Designing a nanobody against gamma-carboxymuconolactone decarboxylase

This site on the gamma-carboxymuconolactone decarboxylase of Bradyrhizobium retamae sets a mixed chemical problem. Helices present aliphatic and aromatic side chains among polar and charged ones, while a short loop and the C-terminal tail expose backbone. A binder has to cover the greasy parts and replace the water it strips from the polar ones.

Target sequence: MADSDLFERGLKKRRQVLGEKYVDANLAGSDDFMMTFQRAVTELAWGYAWSRPGLDQKTRSLLTLGILGGLGRFQELGIYINAALASGATVDEIKEALVQITVYCGTPAGRQAFLAAHDALKSHTD

Starting nanobody: DVQLVESGGGLVQAGGSLRVSCAASGRTKNILTSGWFRQAPGKEREFVAAIKWLDDSTYYADSVKGRFTISRDSAKNTVYLQMNSLKPEDTAVYYCAAIIYNFGVKLSNAEDWLYWGQGTQVTVSS

A model of the two together, with the target as the first chain:
């Protein structure tokens, strides 16, 4: 299947924001059934939304943390802590996004968001 | 951008001690982890020690555990490597390095470190 221009742009952005190893492992581990999802997310999230110039990448990453925290998607929030760091966010700026979650989504959601972020901020593979 | 400047290298007798310093300037609020690598002539750059800025947790290569201590002064944005019980095999150029994100990071892998200083020579005579 030929790659679209939107897919190619999306894959480049996705790798830049989420990390090449992580993205390539997800793609390599996907069968034909799952590739329908992978192409959609690569094109729509990364080729379209994350590639838009109207918000800088740091601001978009912090907004994404707020959305994930509000939906209770704490595993994904942990992944997107690293995306925020890769986009230039500081730990202090990330904490501000977590404060916003805590106030507008409730302290239980805030607690889980802080714990997921804390784990992500401390992690490494060796 | 982050700039790193090492100081404190020199000549020391085996069994002696030396402290090297790394001053960070620029966008220091983005730093998550500071560390030291060293490179002896004709050898690959090898990991020595790291300190996480979030909680001051420390990590050491096996060859230096118990002899070297990494620490930092957050007010001065300076990281220190106290080297005790020095051996001739510790002779190397010591490089300060910094990480601004954790995604897929392996501390022992020099390629995962984004910012580097110019190095300071440590020579241990027998």
């Amino acid at each position: 299947m030929a790659d679209s221009d939107l897919f190619e742009r999306g894959l480049k952005k996705r790798r830049q924001v989420l990390g090449e190893k992580y993205v390539d492992a997800n793609l390599a581990g996907s069968d034909d059934f799952m590739m329908t999802f992978q192409r959609a997310v690569t094109e729509l999230a990364w080729g379209y939304a994350w590639s838009r110039p109207g918000l800088d990448q740091k601001t978009r990453s912090l907004l994404t943390l707020g959305i994930l925290g509000g939906l209770g998607r704490f595993q994904e929030l942990g992944i997107y802590i690293n995306a925020a760091l890769a986009s230039g966010a500081t730990v202090d700026e990330i904490k501000e996004a977590l404060v916003q979650i805590t106030v507008y989504c409730g302290t239980p959601a805030g607690r889980q968001a802080f714990l997921a972020a804390h784990d992500a901020l401390k992690s490494h593979t060796d | 951008d982050v700039q790193l400047v090492e100081s404190g290298g020199g000549l020391v007798q085996a069994g002696g001690s030396l402290r090297v310093s790394c001053a960070a300037s620029g966008r220091t609020k983005n730093i998550l982890t500071s560390g030291w690598f060293r490179q002896a002539p004709g050898k690959e750059r090898e990991f020595v020690a790291a300190i996480k800025w979030l909680d001051d947790s420390t990590y050491y290569a096996d060859s230096v555990k118990g002899r070297f201590t990494i620490s930092r002064d957050s007010a001065k944005n300076t990281v220190y490597l106290q080297m005790n019980s020095l051996k001739p095999e510790d002779t190397a150029v010591y490089y300060c390095a910094a990480i601004i994100y954790n995604f897929g990071v392996k501390l022992s892998n020099a390629e995962d470190w984004l910012y580097w200083g110019q190095g300071t020579q440590v020579t241990v005579s027998s």

Residues are numbered sequentially along each chain, without an antibody numbering scheme. All structures and binding effects here are computed, and only experiment could confirm them.

In the starting model, the nanobody's CDR1 lies near the target's Leu85 to Thr90, and CDR2 meets Lys122 to His124. CDR3 reaches from the helical surface around Tyr22 and Asn82 to the tail ending in Asp126. Each round is compared with the parent sequence, the best design up to that point.

The first round, F103Y, comes out far behind in the prediction. The binder's Phe103, in CDR3, rests against the target's Leu18, Tyr22, Ile79 and Asn82, and its backbone hydrogen-bonds to Asn82. The tyrosine variant cannot be placed reliably. An added hydroxyl may be awkward among those largely nonpolar neighbors as they sit in this complex.

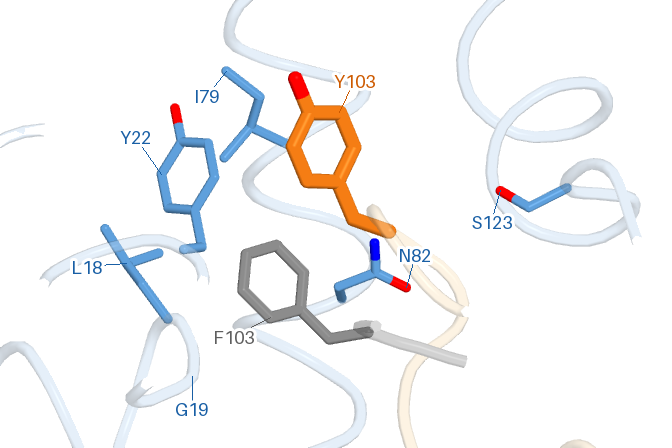
F103Y near the target's Leu18, Tyr22, Ile79 and Asn82, with the old side chain gray, the new one orange and target residues blue. These views use one predicted model apiece and draw its polar contacts as dashes; the description keeps to bonds found in a majority of the models.

N30M+L107N+S108K also ranks far lower, with no dependable complex. In the parent sequence, Asn30 of CDR1 hydrogen-bonds to the backbone of the target's Gly88. In CDR3, Leu107 lies against the target's His124, and both it and Ser108 hydrogen-bond to Asp126. Methionine gives up an amide, asparagine gives up nonpolar surface and lysine replaces a compact hydroxyl, so any of them could be responsible.

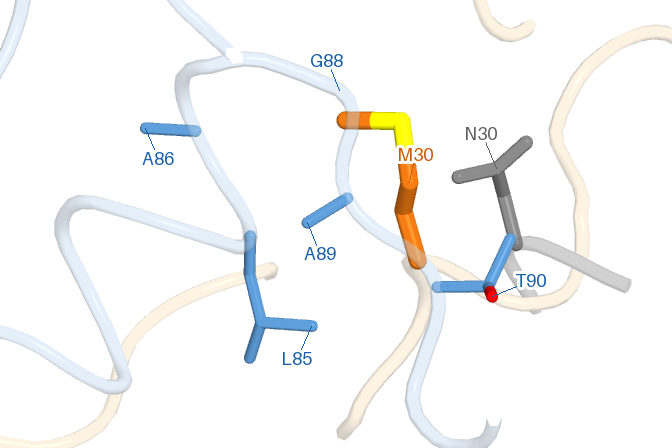
N30M beside the target's Leu85, Gly88, Ala89 and Thr90.

With N30A+K52R+L107M, the design again falls far behind and has no trustworthy placement. The binder's Lys52, in CDR2, hydrogen-bonds to the target's His124 and to the backbone of Lys122 and Ser123. Arginine keeps the charge but changes the geometry of the donors. The contacts of Asn30 and Leu107 are disturbed at the same time, so the cause stays open.

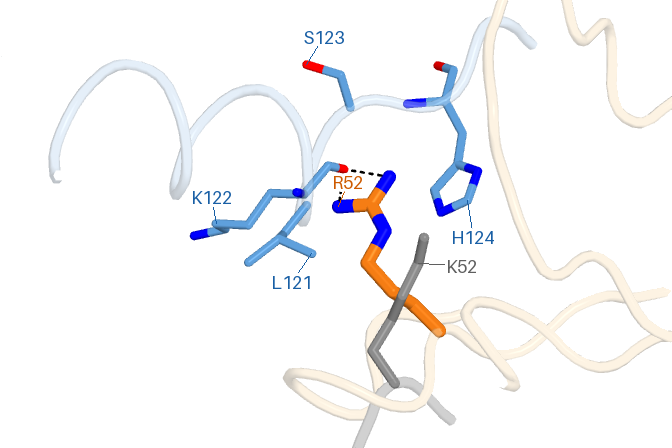
K52R beside the target's Leu121, Lys122, Ser123 and His124.

N30S ranks about level with the parent sequence and is not kept. The shorter serine loses the hydrogen bond to the target's Gly88 and only grazes Leu85 and the neighboring loop. Meanwhile the binder's Leu54 gains contact with the target's His118 and Leu121. The Asn30 bond appears dispensable, which makes its loss a weaker explanation for the previous two results.

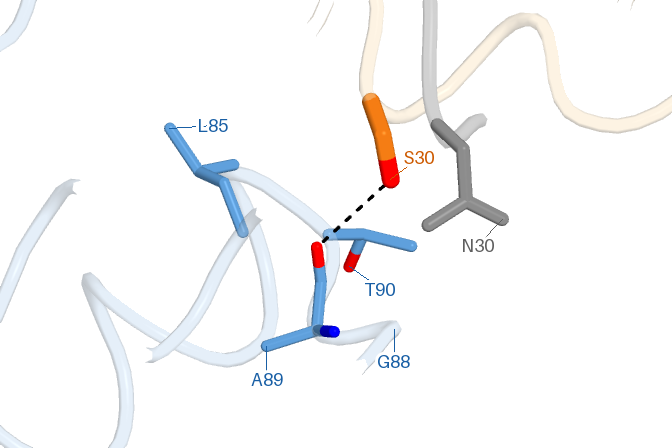
N30S beside the target's Leu85, Gly88, Ala89 and Thr90.

K52F+F103Y+L114Q comes out ahead in the prediction and becomes the parent sequence. The binder's Phe52 trades lysine's hydrogen bonds for contact with the target's Lys122 and His124. A ring plausibly suits the methylene chain of one and the imidazole of the other, and it removes a positive charge next to Lys122. Tyr103 now sits by the target's Val17, Leu18, Gly19 and Ala86, hydrogen-bonding to the Val17 backbone. Position 114, in CDR3, makes no persistent target contact as either residue. Leu54 again reaches His118 and Leu121, while Ser108 loses a bond to Asp126. No single substitution can take the credit, but the same tyrosine that fell far behind alone is accommodated here, so its effect seems to depend on context.

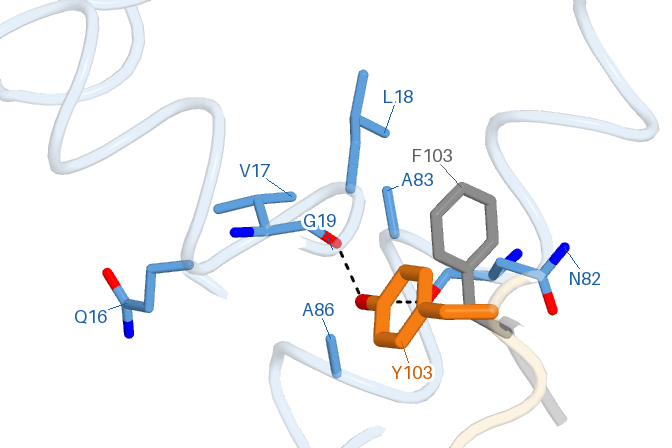
F103Y with the target's Val17, Leu18, Gly19 and Ala86.

Y103T leaves the ranking essentially unchanged, and the tyrosine stays. Threonine gives up the contacts around the target's Val17 and Leu18 and just brushes Asn82, while the binder's Ser108 recovers its bond to Asp126. In this background, a ring at 103 seems to add little overall.

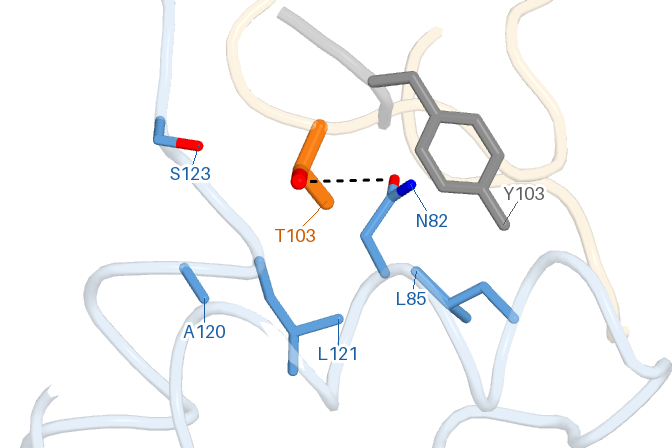
Y103T near the target's Asn82, Leu85, Ala120 and Leu121, with the old binder laid onto the new pose.

F52H+Y101L+G104D likewise comes out even and is set aside. The binder's His52 keeps contact with the target's Lys122 but not His124. In CDR3, Leu101 covers the target's Leu85 and Ala86 as tyrosine does, and Asp104 only skims Lys21, forming no salt bridge. These positions appear to have some latitude, though opposing effects could cancel.

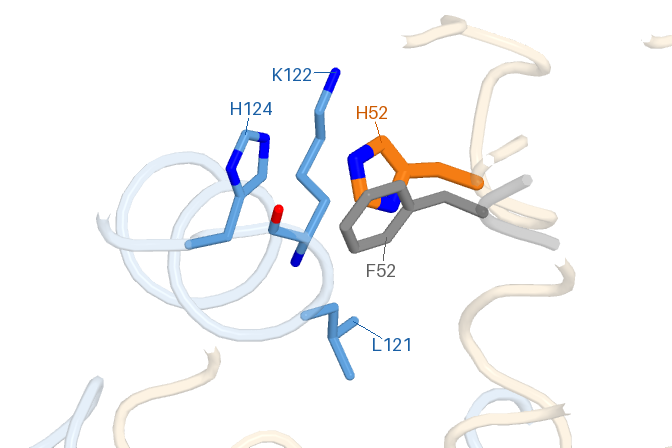
F52H beside the target's Leu121, Lys122 and His124.

D55Q ranks far lower. The binder's Asp55, in CDR2, lies against the target's Lys122 and forms a salt bridge with it. Glutamine is neutral and longer, and the variant has no reliable binding geometry. Either the lost charge or the added length could matter.

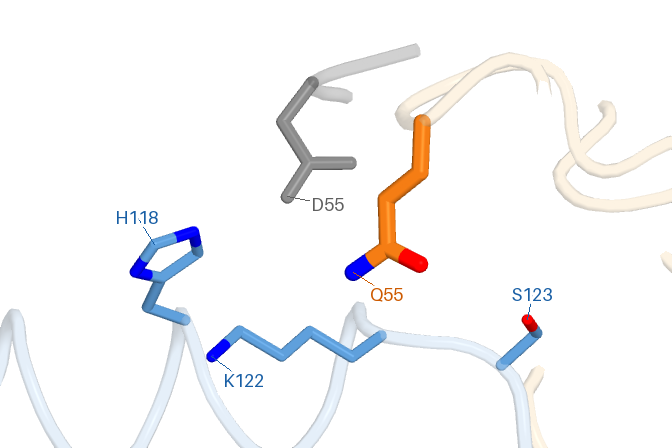
D55Q near the target's His118, Lys122 and Ser123.

Y101N ranks higher and is carried forward. The binder's Tyr101 covers the target's Leu85 and Ala86, whereas asparagine makes only glancing contact with Ala86. Less contact does not explain a gain. A small polar residue may simply fit better beside the target's Asn82, but that is an inference.

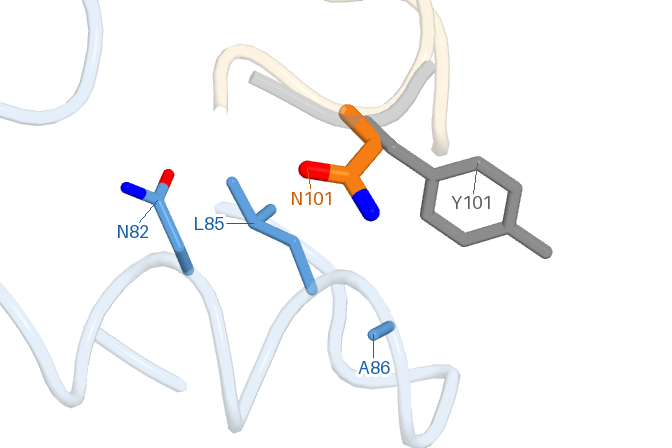
Y101N beside the target's Asn82, Leu85 and Ala86.

D55E puts the design far behind in the prediction. Glutamate keeps the charge that pairs with the target's Lys122, yet no convincing complex emerges. Both glutamate and glutamine are one methylene longer than aspartate, which suggests that the binder needs a short reach here and that charge alone is insufficient.

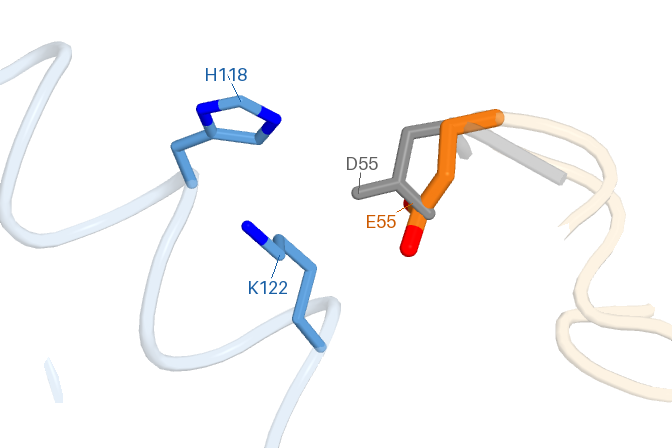
D55E near the target's His118 and Lys122.

L107E ranks far below the parent sequence. The binder's Leu107 lies against the target's His124 and Asp126 and bonds to Asp126 through its backbone, and the variant cannot be docked with any certainty. Glutamate would bring a negative charge to an already acidic chain end. Asparagine and methionine here also belong to designs that fall far behind, so leucine's branched nonpolar shape may matter, although only glutamate is tested alone.

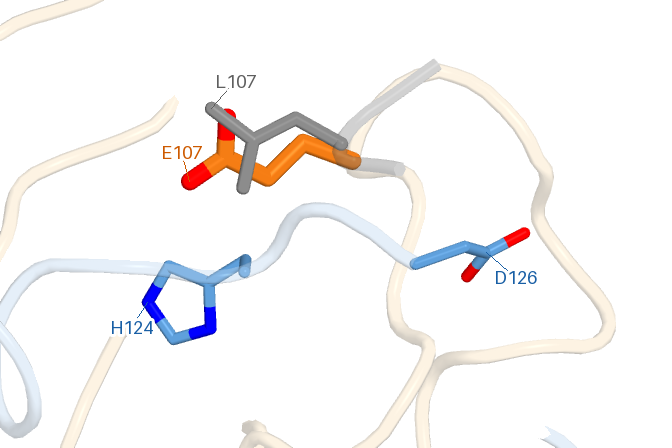
L107E beside the target's His124 and Asp126.

For N102S+G104E+V105Y, the prediction is far lower and the placement unresolved. In the parent's CDR3, Asn102 hydrogen-bonds to the backbone of the target's Ala120, Gly104 is at the fringe, and Val105 pairs backbone to backbone with Thr125. Serine may be too short, or the larger residues may distort the loop. The earlier tolerance of Asp104 points tentatively toward the other two substitutions.

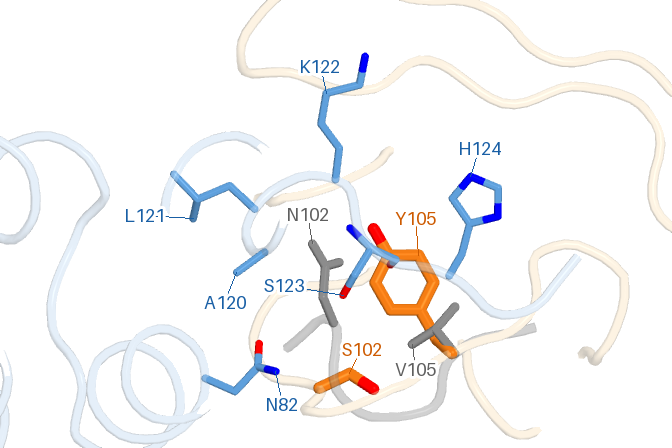
N102S and V105Y near the target's Asn82 and Ala120 to His124, with the variant laid onto the earlier design's pose.

L32F+Y59T+N102V comes out far behind too, without a credible complex. The binder's Leu32, in CDR1, touches the target's Leu85, and Tyr59, in CDR2, both rests on and hydrogen-bonds to His124. Phenylalanine adds bulk, threonine shortens the reach, and valine's side chain cannot make Asn102's bond to Ala120. Replacing Asn102 is common to this round and the previous one, which is suggestive but does not isolate it.

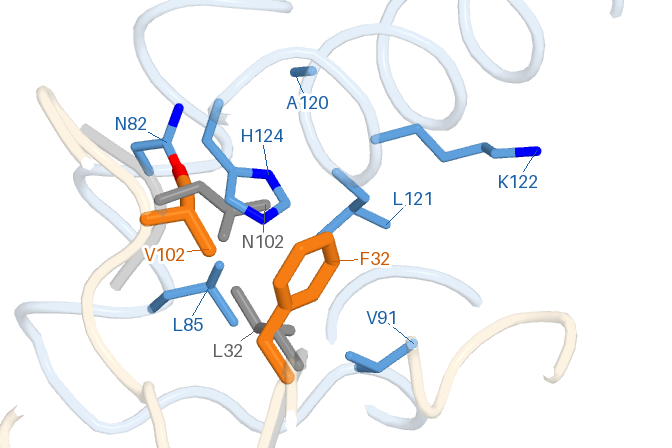
N102V and L32F near the target's Asn82, Leu85, Val91, Ala120 and Leu121.

Y59L comes out ahead and becomes the parent sequence. Leucine gives up tyrosine's hydrogen bond and scarcely reaches the target's His124. Elsewhere, the binder's Asn102 gains a hydrogen bond to the target's Asn82, while Tyr103 loses contact with Gly19 and Leu107 loses side-chain contact with Asp126. The benefit may be indirect, through a small resettling of the interface. It also suggests that losing the Tyr59 bond is not what sets the previous round back.

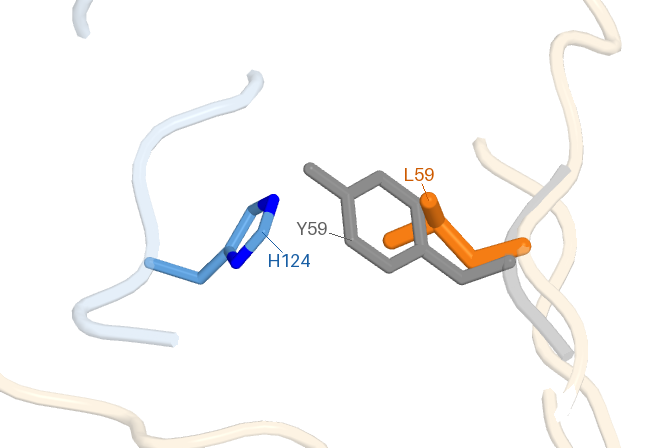
Y59L beside the target's His124.

K106N ranks far lower. The binder's Lys106, in CDR3, lies along the target's Asp126, and the asparagine variant has no well-defined position on the target. Although no salt bridge is modelled, a long, positive side chain probably complements this acidic end better than a short amide does.

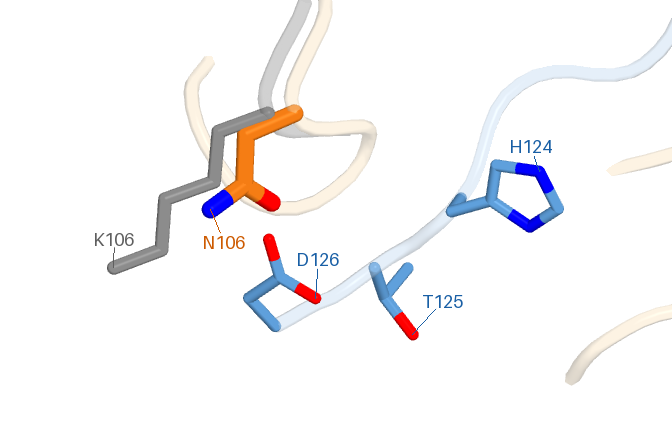
K106N near the target's His124, Thr125 and Asp126.

The best design overall carries K52F+Y59L+Y101N+F103Y+L114Q and ranks far higher than the start, with a confidently predicted interface.

Final nanobody: DVQLVESGGGLVQAGGSLRVSCAASGRTKNILTSGWFRQAPGKEREFVAAIFWLDDSTLYADSVKGRFTISRDSAKNTVYLQMNSLKPEDTAVYYCAAIINNYGVKLSNAEDWQYWGQGTQVTVSS

In the model of this complex, the binder's Asn101 and Asn102 both hydrogen-bond to the target's Asn82, and Asn102 also bonds to Ser123 and the backbone of Ala120 and Leu121. Tyr103 lies against the target's Tyr22 and Asn82, so its placement varies between models. Ser57 joins Asp55 in engaging the target's Lys122.

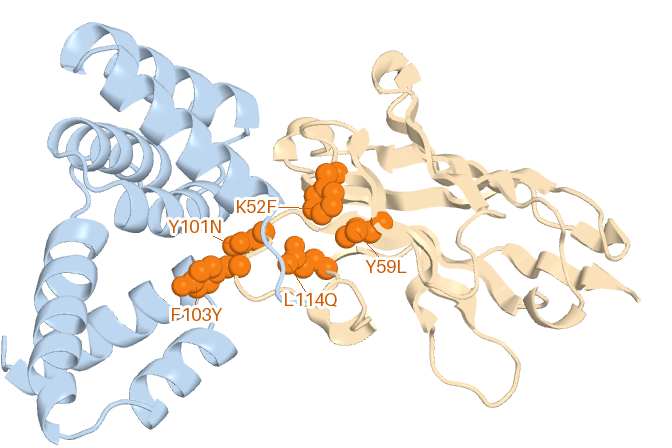
The whole final complex, with the target pale blue, the binder pale orange and the side chains that differ from the start as orange spheres.

The predictions favor a binder that grips the target from Lys122 to Asp126. Around Lys122, they favor a short acid at binder position 55, with a ring at 52 and leucine at 54, although those two are not tested in isolation. Along the tail, they favor preserving the backbone bonds of binder residues 105, 107 and 108, with a long cation at 106 and leucine at 107. Near the target's Asn82, they favor asparagine at 101 and, less certainly, at 102. Leucine is preferred to tyrosine at 59, while 30 and, in the improved background, 103 accept smaller residues. The changes to avoid are lengthening Asp55, putting an acid at 107 and replacing Lys106 with a short neutral amide. Bulk for its own sake is not rewarded, since two of the predicted gains come from replacing a tyrosine with something smaller.